Client: My target is a Halobacterial output domain-containing protein from Caudoviricetes: MTTAVETEPFLIREGSSTYTVEELDMRFLEDVAELSNLVTDAELRDRATDLINSANRAYDDPDLDQEDLLETLEWHVHQAEYLLVDMGFWVEWNDGYVIYREN

My starting design is a 75-residue minibinder: SFSAEQLREYAKSKAAQYAELLPEDVSPEEFDRELENFSAENLKQILYAFIHNRGSPKDAGRVSEALNEARRAAR

Backbone model:
């Protein structure tokens, strides 16, 4: 019996390449880590660094199957979203845009 | 604690990295020029639209919407 799993339909292209869901998750985590370098709060930078290092370990683990990888990366993405809030981004679930709280 | 200069530089980097997320009629060069006119608040919204885009249907158009809001606020 063949199982076909359809991932999220929209993929970010860079040149002619498309990316898997786990690749997009890793790129988001990398972006948050890069963004953290703009922040003066060393604790936030350290949290972002720890998060991306942990995600890389999971991504590079040859014994982790795709389902388990996607599950752990989803957790990491949620942690990165909390970091964005702590860095001054605010997400309203009905708005579709981030509302600034820095003021 | 973000300066507008920091946000502009990062947004330019993300627009180059994620050029496919820009509206079809906006070149990276045009985007870079427009950033000089945007408030820090709008720059943060644009940045978020680039980096939180996970390729899901709910993310479609987020960059375009943030850009249009910034354009509206700028003039």
């Amino acid at each position: 019996m063949t199982t076909a799993v359809e991932t999220e339909p929209f993929l970010i292209r860079e040149g002619s390449s498309t990316y898997t869901v786990e690749e997009l998750d890793m790129r988001f985590l990398e972006d948050v880590a890069e963004l953290s370098n703009l922040v003066t709060d060393a604790e936030l930078r350290d949290r972002a660094t720890d998060l991306i290092n942990s995600a890389n370990r999971a991504y590079d683990d040859p014994d982790l199957d795709q389902e388990d990888l996607l599950e752990t990366l989803e957790w990491h993405v949620h942690q990165a979203e909390y970091l964005l809030v702590d860095m001054g981004f605010w997400v309203e679930w009905n708005d579709g845009y981030v509302i600034y709280r820095e003021n | 604690s973000f300066s507008a200069e920091q946000l502009r530089e990062y947004a330019k980097s993300k627009a180059a990295q994620y050029a496919e997320l820009l509206p079809e009629d906006v070149s990276p060069e045009e985007f870079d020029r427009e950033l000089e006119n945007f408030s820090a608040e709008n720059l943060k919204q644009i940045l978020y639209a680039f980096i939180h885009n996970r390729g899901s249907p709910k993310d479609a158009g987020r960059v375009s919407e943030a850009l249009n809001e910034a354009r509206r606020a700028a003039r």

What does the site look like?

Consultant: All structures and binding effects here are computed predictions, not measurements. The target offers hydrophobic patches bordered by acidic residues. Binder F2 nestles against target L35, L38, V39, M87 and F89, while binder Y48 covers target L84 and V91. Binder K14 forms salt bridges with target D31 and E34. Each mutant is built on and compared with the incumbent, the best design so far.

Client: Rate Q45E+H52W: helps, hurts or neutral?

Consultant: It hurts badly in the prediction. Binder H52 rests on target F28 and hydrogen-bonds to E81, while binder Q45 has no lasting contact. The mutant has no reliable bound structure. Tryptophan may be too bulky, or the added negative charge unwelcome.

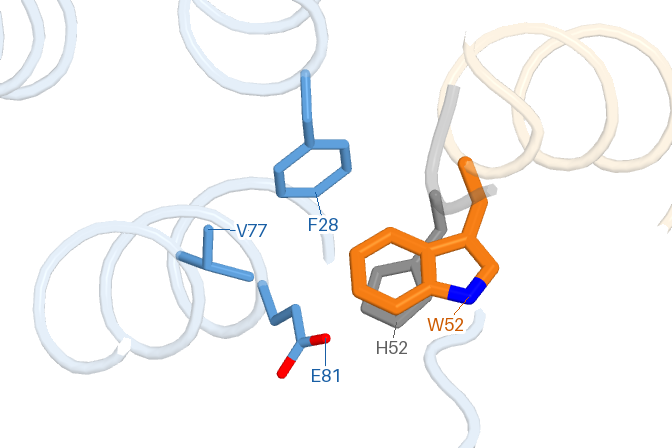
H52W, with the old side chain gray, the new one orange, and target F28, V77 and E81 blue. Here and below, any dashes link polar atoms that lie close in one sampled model; the text goes by what most predictions agree on, which may be fewer bonds.

Client: Does K14Y+P57K bind more tightly or more loosely than the incumbent?

Consultant: Much more loosely, as modelled. Its placement is uncertain, but tyrosine cannot reproduce lysine's salt bridges to target D31 and E34. That is a plausible cost, though replacing binder P57, which lacks a steady contact, could also disturb its loop.

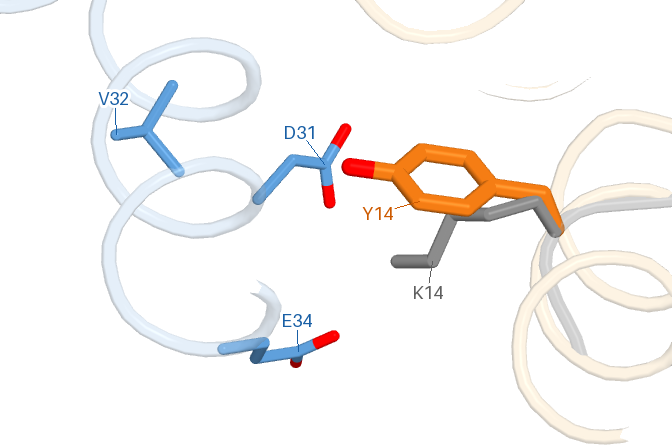
K14Y overlaid on the earlier pose, beside target D31, V32 and E34.

Client: What would you expect from L7M+H52S?

Consultant: Expect weaker binding. Binder L7, in helix 1, has no consistent partner, and the new contacts are unresolved. Serine is probably too short to span target F28 and E81 as histidine does.

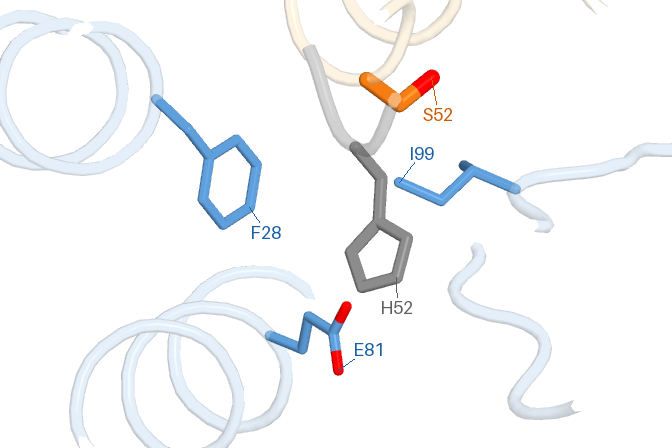
H52S with target F28, E81 and I99.

Client: I only have budget for improvements. Does F2V qualify?

Consultant: It doesn't; predicted binding drops sharply. This lone mutation shrinks the binder loop residue covering the patch around target L35 and F89, and no dependable arrangement emerges. Valine is hydrophobic too, so the ring's size and shape seem to matter.

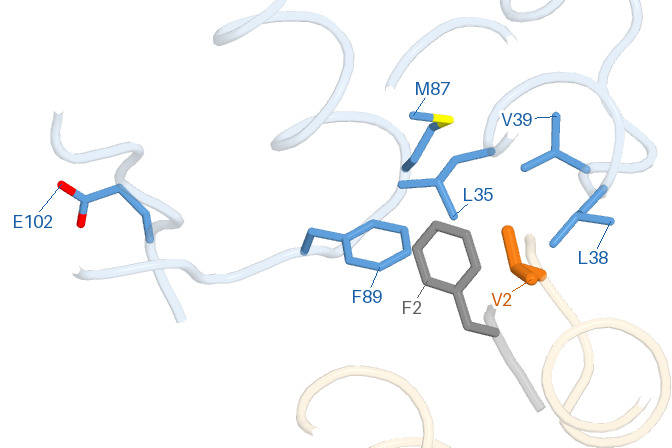
F2V with target L35, L38, V39, M87 and F89.

Client: How do you rate Q6E?

Consultant: It is predicted to hurt greatly. Binder Q6, in helix 1, only grazes target L38, and the mutant cannot be placed reliably. The contacts don't explain this, although an acidic target might repel glutamate.

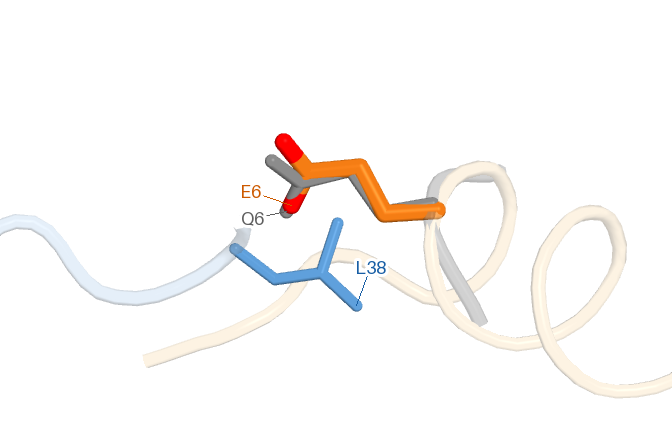
Q6E overlaid on the earlier pose, beside target L38.

Client: Is Q6S+L7F tighter or looser?

Consultant: Far looser, by prediction. Neither original side chain engages the target much, and the replacements have no trustworthy contacts. Altered packing of helix 1 is possible, but the cause is unclear.

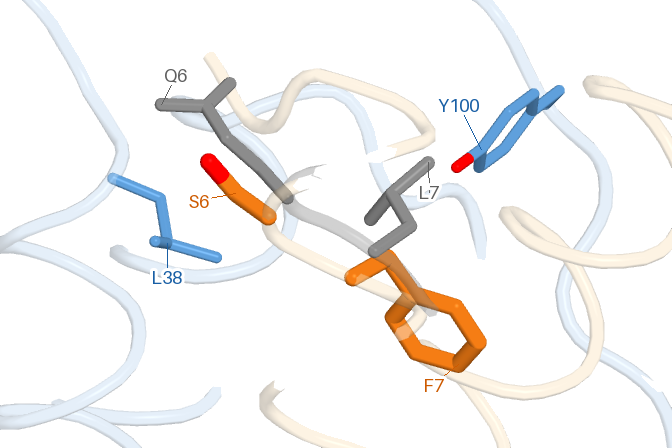
Q6S+L7F overlaid on the earlier pose, near target L38 and Y100.

Client: What should I expect from Y10F?

Consultant: Expect much stronger binding; this becomes the incumbent. In helix 1, binder Y10 hydrogen-bonds to target E34 and the D31 backbone. Phenylalanine gives up those bonds but still lies against E34, L35 and L38. Elsewhere, binder Q6 gains a hydrogen bond to the target's L38 backbone, and binder Y18 stops packing against target D31. Perhaps the hydroxyl's bonds fail to repay the cost of taking it out of water.

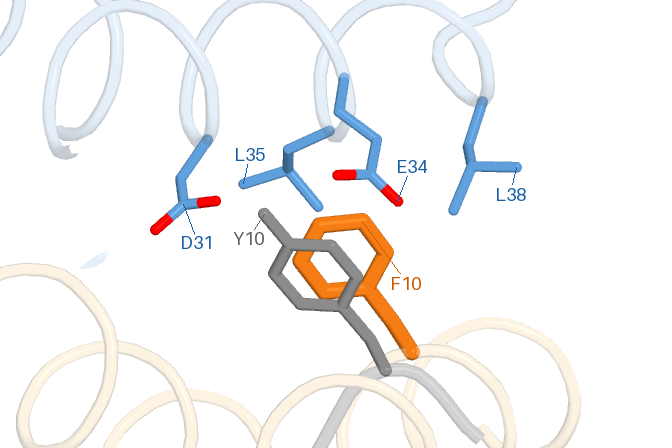
Y10F with target D31, E34, L35 and L38.

Client: Does E20Y+R54F earn a place in my budget?

Consultant: It does; computed binding goes up, and both loop mutations carry forward. Binder position 20 trades contact with target R13 and E14 for a hydrogen bond to R27. Position 54 loses its salt bridge to target D25, keeps L24 and F28, and adds Y19. Binder Q6 loses its hydrogen bond. A ring plausibly suits the hydrophobic surface around target F28, but neither mutation can take sole credit.

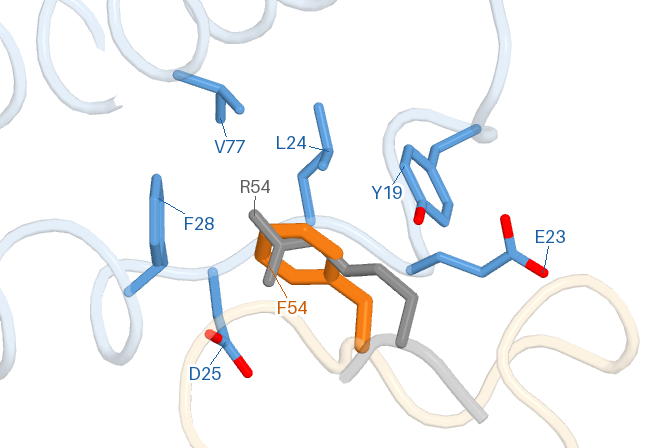
R54F with target Y19, L24, D25 and F28.

Client: Does F10N+K58S help or hurt?

Consultant: It hurts severely, as modelled. Binder F10 leans on target E34 and L35, and binder K58, in helix 4, on target T18. The mutant finds no convincing fit; its smaller, polar side chains probably sacrifice that packing.

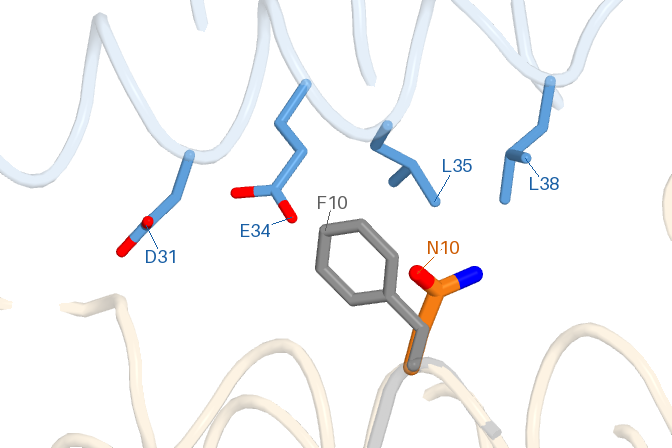
F10N overlaid on the earlier pose, beside target D31, E34, L35 and L38.

Client: Would F2V+H52P hold more tightly or more loosely?

Consultant: Far more loosely, the prediction says. No clear binding mode remains. F2V is already damaging alone, and proline would additionally remove the histidine's hydrogen bond to target E81 and might distort the binder loop.

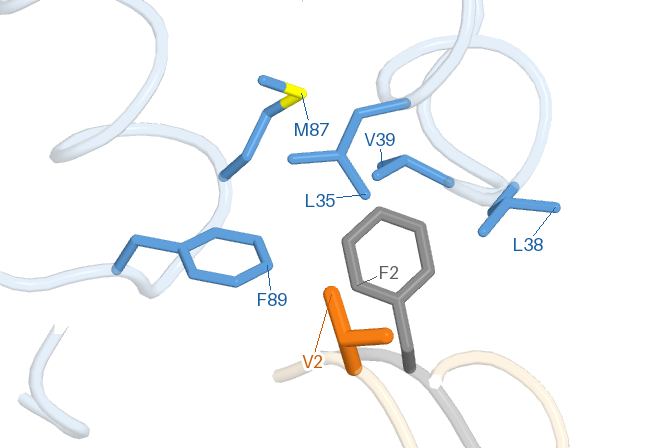
F2V beside target L35, L38, V39, M87 and F89.

Client: What would happen with K44R+F54L?

Consultant: Expect much weaker binding. Binder K44, in helix 3, hydrogen-bonds to the target's G88 backbone and touches F89; binder F54 meets target Y19, L24 and F28. The new contacts are uncertain. Charge and hydrophobicity are conserved, so shape may matter at either position.

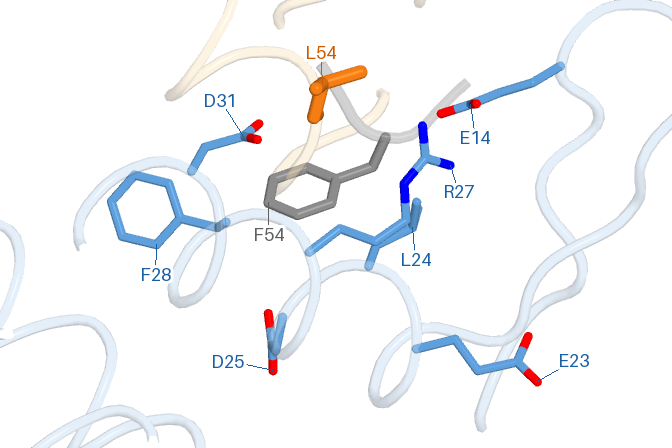
F54L with target L24, D25, R27 and F28.

Client: Is F54R+P57R worth funding?

Consultant: No; predicted binding falls steeply. Arginine replaces both the ring against target L24 and F28 and a proline that just brushes target E23, leaving no credible placement. Earlier incumbents accommodate R54, so the proline's loss or the changed context may contribute.

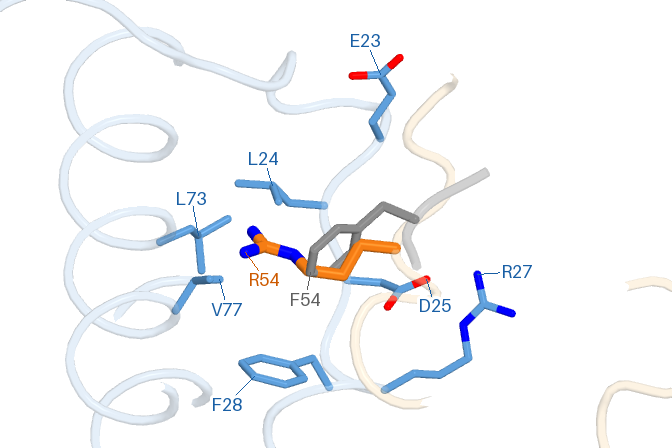
F54R overlaid on the earlier pose, near target E23, L24, D25 and F28.

Client: What's your rating of Q45N+D59S?

Consultant: It helps in the prediction, and becomes the incumbent. Binder position 45, in helix 3, skims target W90 before and after. Position 59, in helix 4, gives up its hydrogen bond and packing with target Y19. The gains lie elsewhere: binder Q6 regains its bond to the target's L38 backbone, binder F54 reaches target Y97, and binder N53 replaces Y20 in hydrogen-bonding to target R27. This suggests the interface resettles, through either mutation or both.

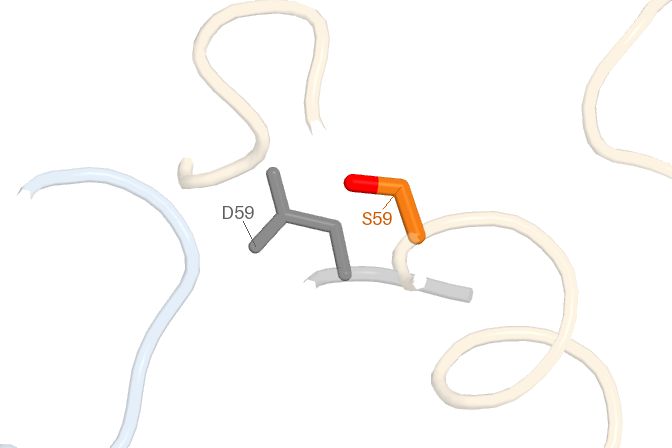
D59S with the old binder overlaid on the new pose and no target residue near enough to draw.

Client: Is Q6D a tighter or looser binder?

Consultant: Much looser, by computation. The mutant's position is unresolved, but aspartate is shorter and lacks the amide that lets glutamine donate a hydrogen bond to the target's L38 backbone. Together with Q6E, this suggests negative charge is poorly tolerated here.

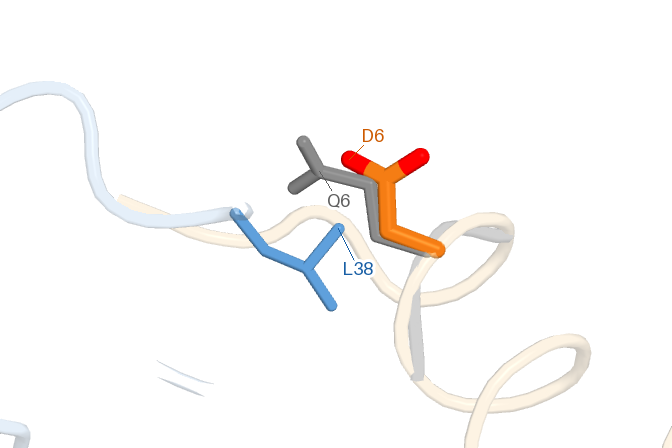
Q6D overlaid on the earlier pose, beside target L38.

Client: What do you anticipate for Y20A+L47F?

Consultant: Expect a large loss of binding. Binder Y20 now touches and hydrogen-bonds to target E14, while binder L47, in helix 3, scarcely reaches target F89. Alanine would forfeit that bond, and phenylalanine could crowd the helix. Without a reliable mutant structure, both remain guesses.

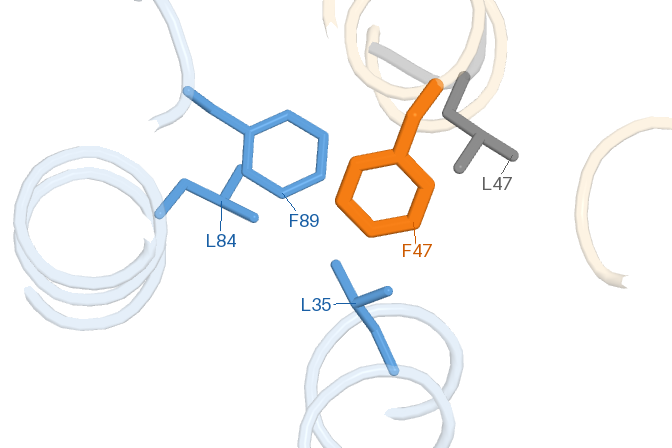
L47F overlaid on the earlier pose, near target L35, L84 and F89.

Client: Does K44Y qualify as an improvement?

Consultant: It doesn't; modelled binding drops heavily. Tyrosine still sits against target G88 and F89, but the hydrogen bond moves from the G88 backbone to that of M87. Binder Y48 gains contact with target F89 as binder F2 loses it, and binder Q6 lets go of target L38. The ring seems to fit locally at its neighbours' expense, and it also removes a positive charge.

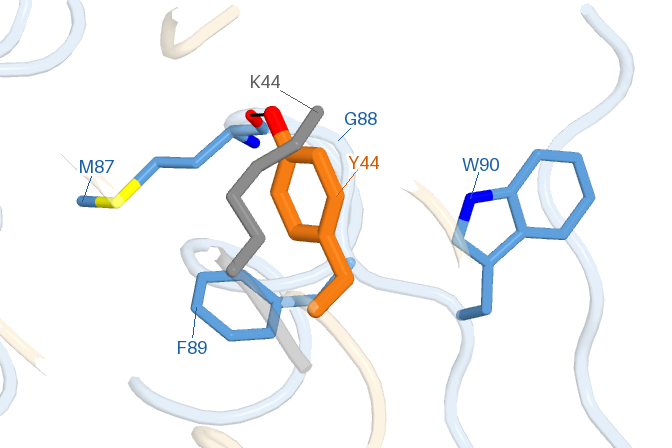
K44Y with target M87, G88, F89 and W90.

Client: Which design comes out best?

Consultant: The one carrying Y10F+E20Y+Q45N+R54F+D59S, predicted to bind far better than the start: SFSAEQLREFAKSKAAQYAYLLPEDVSPEEFDRELENFSAENLKNILYAFIHNFGSPKSAGRVSEALNEARRAAR

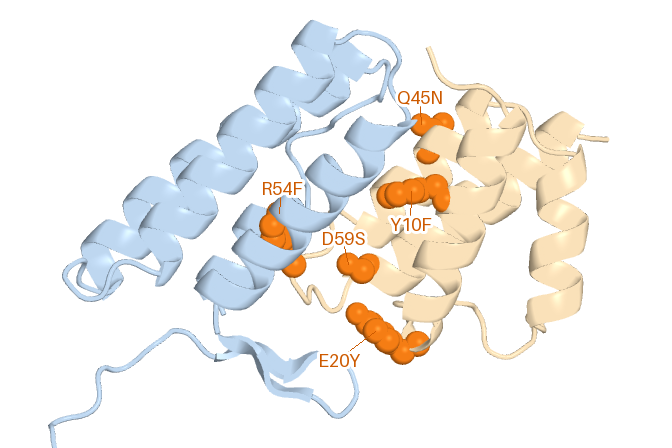
The final complex, with the target pale blue, the binder pale orange and the mutated side chains as orange spheres.

Client: So what does this target want from a binder?

Consultant: The predictions favor aromatic rings on its hydrophobic patches. The clearest evidence is for phenylalanine at binder positions 2 and 10, around target L35 and L38. Binder F54 covers target L24, F28, V77, G96 and Y97, though its support comes from paired mutations. Binder Y48, never varied, covers target L84 and V91.

Around these, the favored design keeps well-matched polar partners: binder K14 for target D31 and E34, H52 for target E81, and Y20 for target E14. Binder Q6 and K44 donate hydrogen bonds to the target backbone at L38 and G88.

The predictions argue against shrinking binder F2, restoring the hydroxyl at position 10, placing an acid at 6 or putting tyrosine at 44. Replacing K14 or H52 also looks risky, though neither is changed alone. Judge each hydrogen bond with the whole interface in view, since giving one up can accompany better predicted binding.